# Fitting an antibody to an acidic site on pesticin immunity protein

A surface rich in carboxylates poses a chemical problem: these groups are costly to strip of water, so a binder must repay that cost while also fitting the nonpolar patches between them. The target here, the pesticin immunity protein of Sphingosinithalassobacter, presented such a site to an antibody Fv. All structures and binding outcomes below were computed, not measured.

Target sequence: MIAALLMLALPQDALLEETPLFDPAEVAQRLDVTSFPNSITPRREPEKSSFADYGFTQVTREGDAVALQPENGRWVFRIRLLGATGDTLRICVLDRALDGGTYFTVAPIEIAEDDDGIFRATGREITSQECR

Starting design: VH: QVQLQQSDAELVKPGASVKISCKASGYRRISHYIHWVKQKPEQGLEWIGYIYTQSGTTKYNEKFKGKATLTADKSSSTAYMQLNSLTSEDSAVYFCKMQRKRYWGQGTTLTVSS VL: DIVMTQSQKFMSTSLGNRVSVTCKASQNIGLMLAWFQQKPGQSPKTLIYSADLRASGVPDRFTGSGSGTDFTLTINNVQSEDLAEYFCQQEGDVPITFGGGTKLEIK

Predicted complex (target, then binder):
């Protein structure tokens, strides 16, 4: 590879042309939503871990984020990638009541992928200017 | 640039075993899932299973348990698929595919013939 | 198992036209769908991943759409090199499953 890394970074356009290693849809749909504090965690059930398991089956792309909603549309999670470092990934999680509720949180979390392709929070606290 | 290079075509006798390789090369040193897919002429695609190369953890399509064995050598970034007790039904093109980036290997044709 | 259905096995079109290849999942898979192109004697080439994201080097005349159970690959301004078979693949659950394919002919 990597004469460009020794001399100069690859041009921004060349890097943007590669398929990203992760995308927010894959991350969001393989996230264990019980692994970090959120609106679902107080209601966690055995053997349910994904957004889909908890009824968040309506998945749409919204810009650089993915939105997950139940069929009744009364709630939304938005998942956006903040970056990757080695074997961990940072995401921004928006968790919001719709239709009259006032619940609203936005927080960055650090996650890691296990051998079954499931992402779980690492438990390390992180901050991000791009997530709030 | 990421590339998946598979081993050459194989001509083997019924009852034998074969081991097909899939080497990942390019920019990546990150652990990844390598999937294996079977394609027979004029037929669809069948997923055989995957291996997570860092740990050796595997998942198999139930149809291929006992037929296929997936292994990996993480120091060389190479995944392997062994097919046992070969019959003519195993004649096909076999692909490896990277889960991340969705690159496909070039395919390995297996011909099982007496 | 999630069954992926491509209801049209063959499609015929003319250069410059728009064609749409459809794929239906037997259960909700969100955005977890890929499209790939395969020409005779060649390995598959991924066109679209995560329902609507183009893979590197894929012309923008290829677009993907849909979520849940109904997905579409649209080819605008069809070119002669688009003569191929097109498959969808769900990526949401094991076993990974594929559509039966749609062969595009250019008359």
């Amino acid at each position: 590879m990597i004469a460009a890394l020794l001399m100069l970074a690859l041009p921004q356009d060349a890097l943007l042309e590669e398929t990203p290693l992760f995308d927010p849809a894959e991350v969001a749909q393989r996230l264990d939503v019980t692994s970090f504090p959120n609106s679902i965690t107080p209601r966690r059930e055995p053997e349910k871990s994904s957004f889909a398991d908890y009824g968040f089956t309506q998945v749409t792309r919204e810009g650089d984020a993915v939105a997950l909603q139940p069929e009744n549309g009364r709630w939304v999670f938005r998942i956006r990638l903040l970056g990757a470092t080695g074997d961990t990934l940072r995401i921004c999680v928006l968790d919001r009541a719709l239709d009259g509720g006032t619940y609203f949180t936005v927080a960055p979390i650090e996650i890691a992928e296990d051998d079954d392709g499931i992402f779980r929070a690492t438990g390390r606290e992180i901050t991000s200017q791009e997530c709030r | 640039q990421v590339q998946l290079q598979q081993s050459d075509a194989e001509l083997v006798k019924p009852g034998a075993s074969v081991k097909i390789s899939c080497k990942a090369s390019g920019y990546r040193r990150i652990s990844h899932y390598i999937h294996w897919v079977k394609q027979k002429p004029e037929q669809g695609l069948e997923w055989i299973g995957y291996i997570y190369t860092q740990s050796g953890t595997t998942k198999y399509n139930e149809k291929f348990k006992g037929k296929a064995t997936l292994t990996a050598d993480k120091s060389s970034s190479t995944a392997y698929m062994q097919l046992n007790s070969l019959t003519s039904e195993d004649s096909a093109v076999y692909f490896c595919k990277m889960q991340r980036k969705r690159y496909w290997g070039q395919g390995t044709t297996l011909t099982v013939s007496s | 198992d999630i069954v992926m259905t491509q209801s049209q096995k063959f499609m015929s079109t003319s250069l410059g036209n728009r064609v749409s290849v459809t794929c239906k999942a037997s259960q909700n898979i969100g955005l977890m769908l890929a499209w790939f192109q395969q020409k005779p004697g060649q390995s598959p080439k991924t066109l679209i991943y995560s329902a609507d994201l183009r893979a590197s080097g894929v012309p923008d005349r290829f677009t993907g759409s849909g979520s849940g159970t109904d997905f579409t690959l649209t080819i605008n301004n069809v070119q002669s090199e688009d003569l191929a078979e097109y498959f969808c693949q769900q990526e949401g659950d094991v076993p990974i499953t594929f559509g039966g394919g749609t062969k595009l002919e250019i008359k």

The prefixes H: and L: mark the binder's heavy and light chains, and unprefixed residues belong to the target. Numbering runs sequentially along each chain, without an antibody numbering scheme. The starting design served as the first running best.

## The light-chain loops and CDR-H1

Trial 1, L:N28Q, diminished predicted affinity versus the running best. In CDR-L1, asparagine had hydrogen-bonded to the backbone of T57, whereas glutamine only rested against that residue. Nearby, L:L31 lost contact with T60 and V66, and H:R100 came close to the like-charged R30. A new salt bridge from H:R29 to D87 evidently did not compensate. The extra methylene probably carried the amide past its partner.

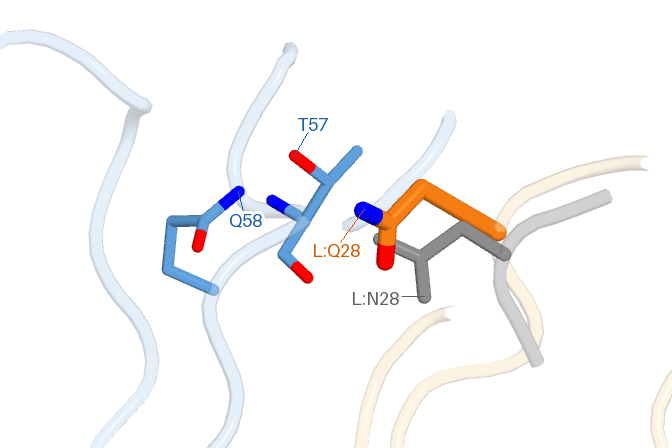
L:N28Q beside T57 and Q58, with the old side chain gray, the new one orange and target residues blue. In every panel, a dashed line is a polar contact in that particular model; the description keeps to bonds found in a majority of the models.

Trial 2, H:R28H+L:G92A, was a step backward in predicted binding. Neither residue at H:28, in CDR-H1, made a lasting target contact, and both residues at L:92, in CDR-L3, only grazed R30. The contacts did not explain the loss.

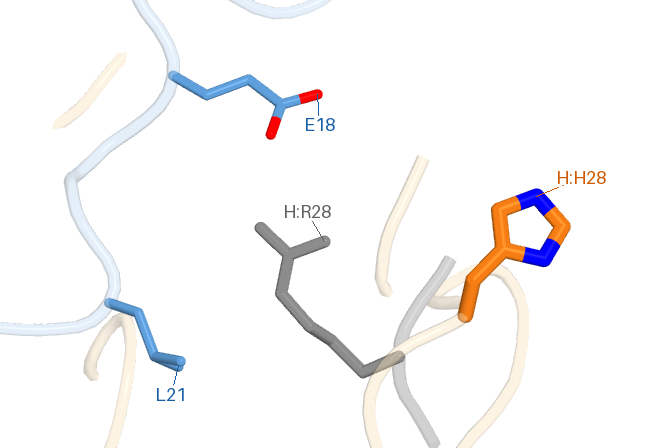
H:R28H with target residues E18 and L21.

In trial 3, grafting L:G30H onto the running best greatly loosened its modelled grip. This CDR-L1 glycine had lain lightly against Q29 and V59, and with histidine the complex could not be modelled reliably. The loop may have lacked room for a ring, or needed a backbone shape that glycine adopts easily.

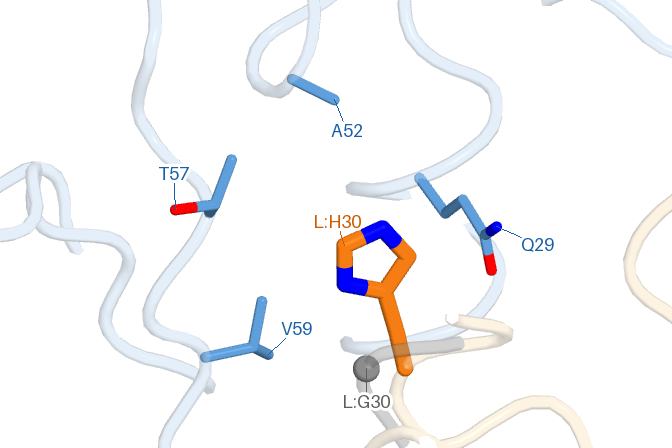
L:G30H with Q29, A52, T57 and V59.

In trial 4, the expected effect of L:L53F on affinity was strongly detrimental. The CDR-L2 leucine had packed against D23 and R61, but phenylalanine yielded no trustworthy binding arrangement. A broad, rigid ring plausibly fitted this spot less well than a branched aliphatic chain.

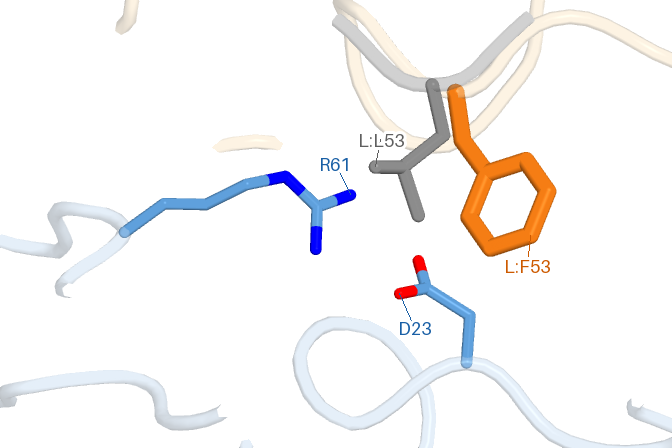
L:L53F with D23 and R61.

## The E113–D116 stretch and light-chain packing

Trial 5, H:Y52R, was predicted to be favorable for binding. In CDR-H2, tyrosine had simply leaned on D115. Arginine kept that packing and added a salt bridge to D115 and a hydrogen bond to the D114 backbone. A long, positive hydrogen-bond donor suited this acidic stretch, and apparently outweighed the packing lost between H:Y33 and D115 and between L:L31 and T60. The edit joined the running best.

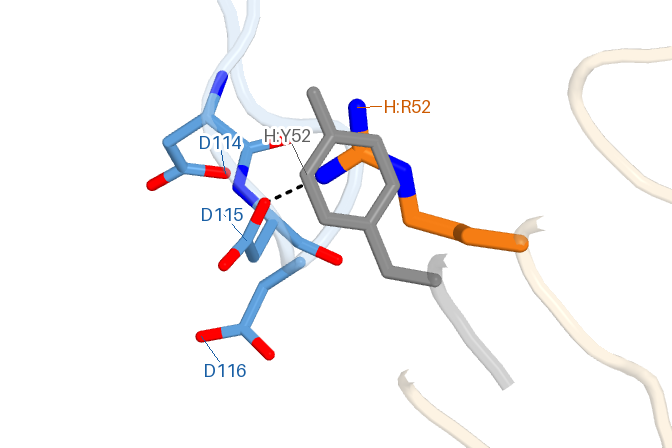
H:Y52R with D114, D115 and D116.

For trial 6, H:Y33H+L:L31V, the computed verdict was a large destabilization of binding. In CDR-H1, tyrosine had hydrogen-bonded to E113 and the G117 backbone, while the shorter histidine reached only the D115 backbone. In CDR-L1, valine kept the backbone bond to Q29 and the packing on V59 but lost A25. The binder shifted, giving up bonds to the T57 and V59 backbones, although H:K101 gained a salt bridge to E18. Either shortened side chain could have been responsible.

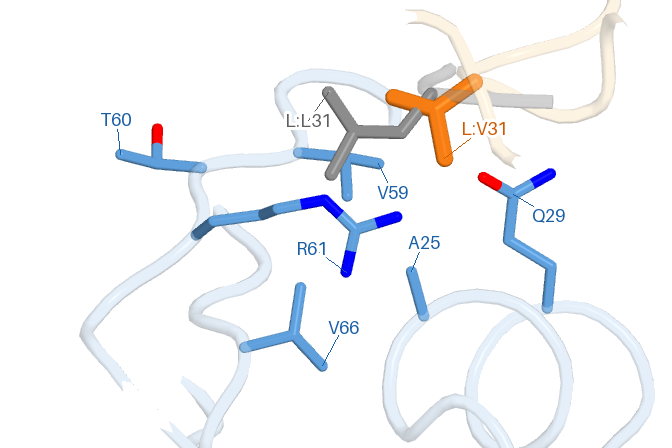
L:L31V with A25, Q29, V59, T60, R61 and V66.

Trial 7, H:S55G+L:Y49H, left predicted affinity far below that of the running best. The CDR-H2 serine had been just in touch with D115, and the framework tyrosine had packed on T19. No dependable complex emerged after the edits. A more flexible loop or a smaller packing surface might have been the cause, but the pair could not be separated.

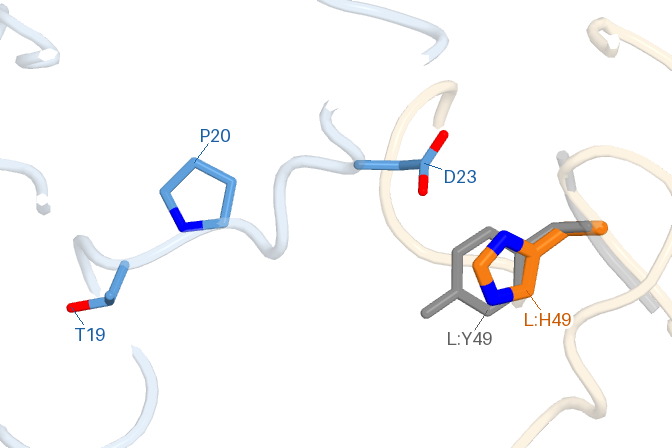
L:Y49H with T19, P20 and D23.

## The third loops near E26 and R30

Trial 8, H:Q99E, was neither a gain nor a loss in predicted binding. The CDR-H3 glutamine had brushed E26 and R30. Glutamate formed a salt bridge with R30 but also sat near the negative E26, so attraction and repulsion may have cancelled. Meanwhile, H:R52 traded its packing on D115 for a salt bridge to E113. The edit was not kept.

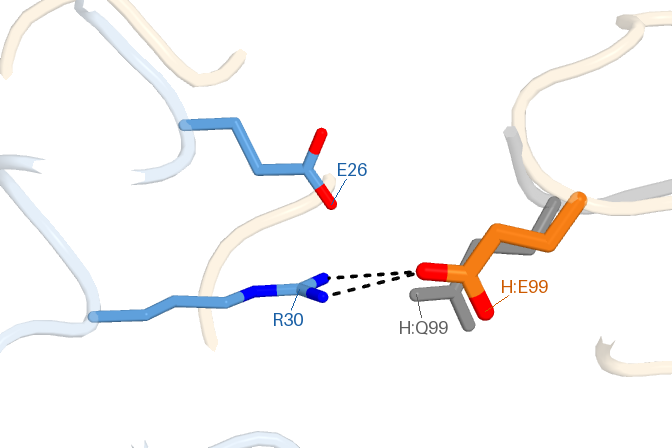
H:Q99E with E26 and R30.

In trial 9, adding L:E91S to the running best improved its modelled grip. Both residues at this CDR-L3 position bonded to R30 through their backbone, so that contact needed no carboxylate. The binder settled differently: H:Q99 gained a hydrogen bond to E26 and L:L31 regained T60, while H:R102 lost its salt bridge to E26 and some light-chain packing on T19 and D23 disappeared. Removing a negative charge facing an acidic surface probably helped. The serine was carried forward.

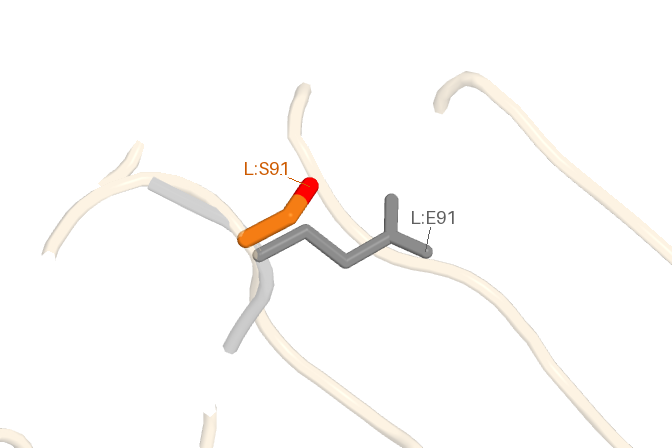
L:E91S, with no target residue near enough to be drawn.

## CDR-H2, CDR-L2 and the first loops

In trial 10, the expected effect of H:R52H+L:L53Y was severely detrimental. Histidine still packed on D115 but lacked arginine's salt bridge and its bond to the D114 backbone. At L:53, tyrosine touched D23 in place of leucine's P24 and R61. H:Y33 also slipped from its E113 hydrogen bond toward D114 and D115. Both edits plausibly hurt, since arginine had helped in trial 5 and an aromatic ring at L:53 had fared badly in trial 4.

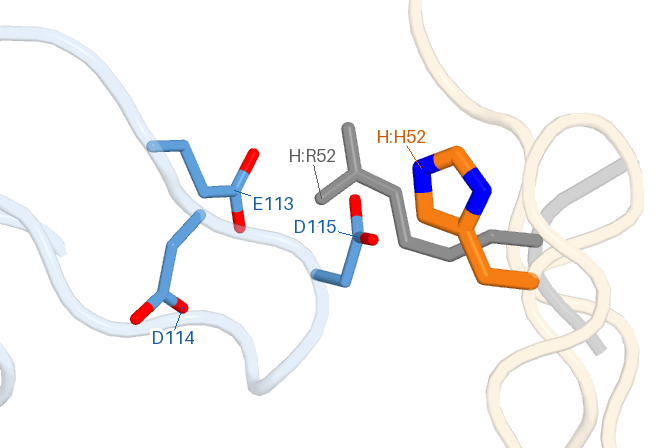
H:R52H with E113, D114 and D115.

Trial 11, H:I30G+L:L31Y, was predicted to be highly unfavorable for binding. The CDR-H1 isoleucine had only skimmed E17 and G86, whereas the CDR-L1 leucine had nestled against V59, T60, R61 and V66. The variant could not be placed on the target with confidence. Tyrosine may have overfilled that patch, though glycine could also have unsettled CDR-H1.

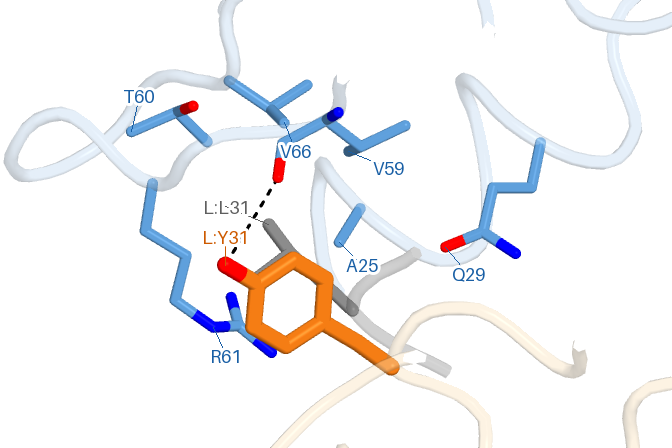
L:L31Y with A25, Q29, V59, T60, R61 and V66.

## CDR-H3 and the flanks of the site

For trial 12, H:Q99H, the computed verdict was neutral for binding. Histidine preserved glutamine's hydrogen bond to E26 and added packing against it, without a clear benefit. Together with trial 8, this suggested a position tolerant of different polar side chains. Glutamine stayed.

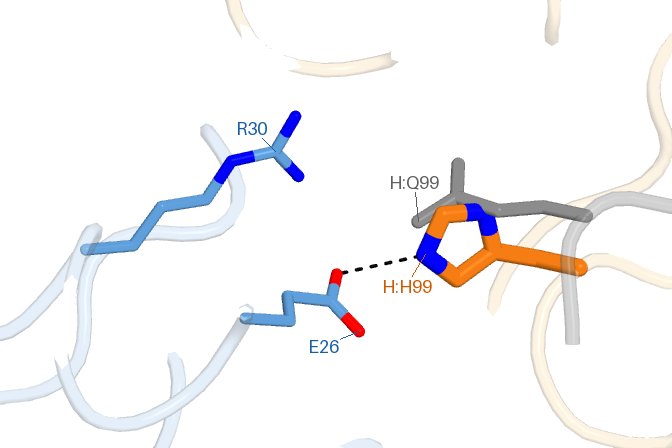
H:Q99H with E26 and R30.

Trial 13, L:G30Y, sharply diminished predicted affinity. Tyrosine packed on Q29 and V59, which glycine had hardly reached, and a few contacts appeared elsewhere. However, its neighbors L:N28 and L:I29 lost their hydrogen bonds to T57 and Q29, and H:Q99 lost its bond to E26. Like histidine in trial 3, the ring seemed incompatible with the close seating of CDR-L1.

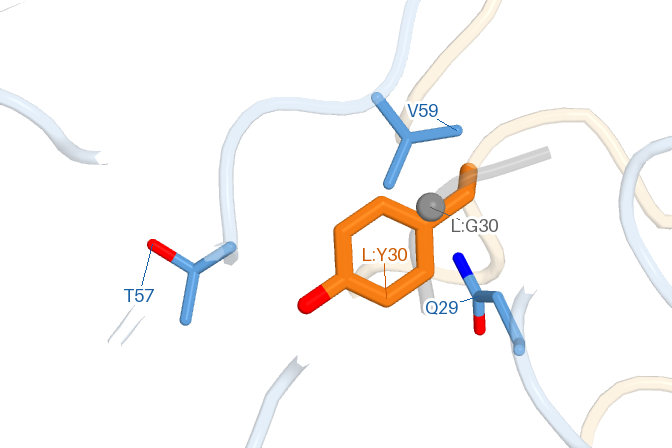
L:G30Y with Q29, T57 and V59.

Trial 14, H:R29Y+H:K101P, was an improvement in predicted binding over the running best. Neither residue at H:29, in CDR-H1, held a steady contact. In CDR-H3, lysine by then had no lasting partner either, and proline only grazed L21. H:R102 gained a hydrogen bond to the L21 backbone and L:S50 gained one to D23, while H:R100 lost its salt bridge to E26. Proline may have stiffened CDR-H3 in a useful shape, but neither edit was tested alone. Both were kept.

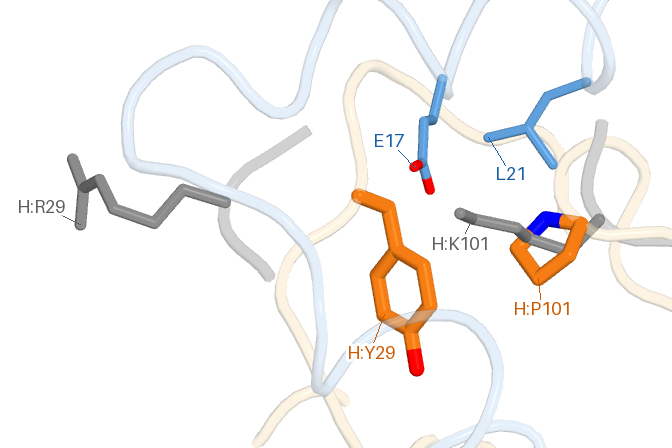
H:R29Y+H:K101P with E17 and L21.

## What this target wants from a binder

The best design overall carried H:R29Y+H:Y52R+H:K101P+L:E91S. It was predicted to bind far better than the start, with a confidently modelled interface.

Final design: VH: QVQLQQSDAELVKPGASVKISCKASGYRYISHYIHWVKQKPEQGLEWIGYIRTQSGTTKYNEKFKGKATLTADKSSSTAYMQLNSLTSEDSAVYFCKMQRPRYWGQGTTLTVSS VL: DIVMTQSQKFMSTSLGNRVSVTCKASQNIGLMLAWFQQKPGQSPKTLIYSADLRASGVPDRFTGSGSGTDFTLTINNVQSEDLAEYFCQQSGDVPITFGGGTKLEIK

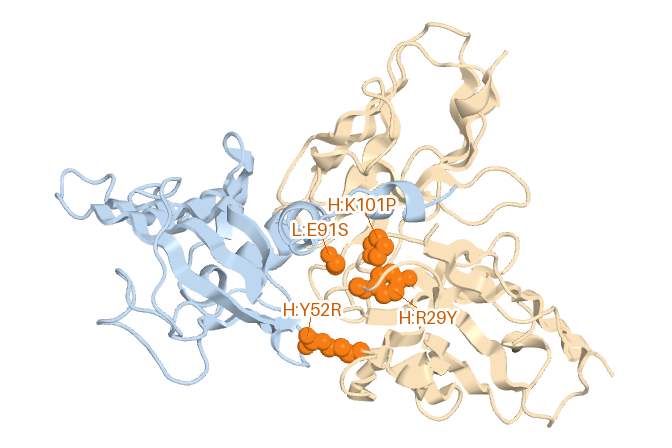
The whole final complex, with the target pale blue, the binder pale orange and side chains that differ from the start as orange spheres.

On the heavy chain, the predictions favored hydrogen-bond donors and positive charge aimed at the acidic E113–D115 stretch. Arginine at H:52 was the best-supported choice, accompanied by H:Y33 and H:R100 at E113 and the hydroxyls of H:S55 and H:T57 at D115. H:R102 bonded to the backbone of P20 through F22. Charge without a steady partner seemed dispensable, given the joint replacement of H:R29 and H:K101.

On the light chain, the predictions favored a close fit: asparagine at L:28 for the T57 backbone, glycine at L:30, and leucine at L:53 against P24 and R61. Leucine at L:31 covered V59 through R61 and V66, although its replacements were tested only in pairs. L:S50 and L:D52 supplied polar partners for R61, and a small, neutral serine at L:91 hydrogen-bonded to E26.

The predictions argued against rings at L:30 or L:53, a longer amide at L:28 and a carboxylate at L:91. New packing was a poor trade when it displaced the hydrogen bonds that seated CDR-L1.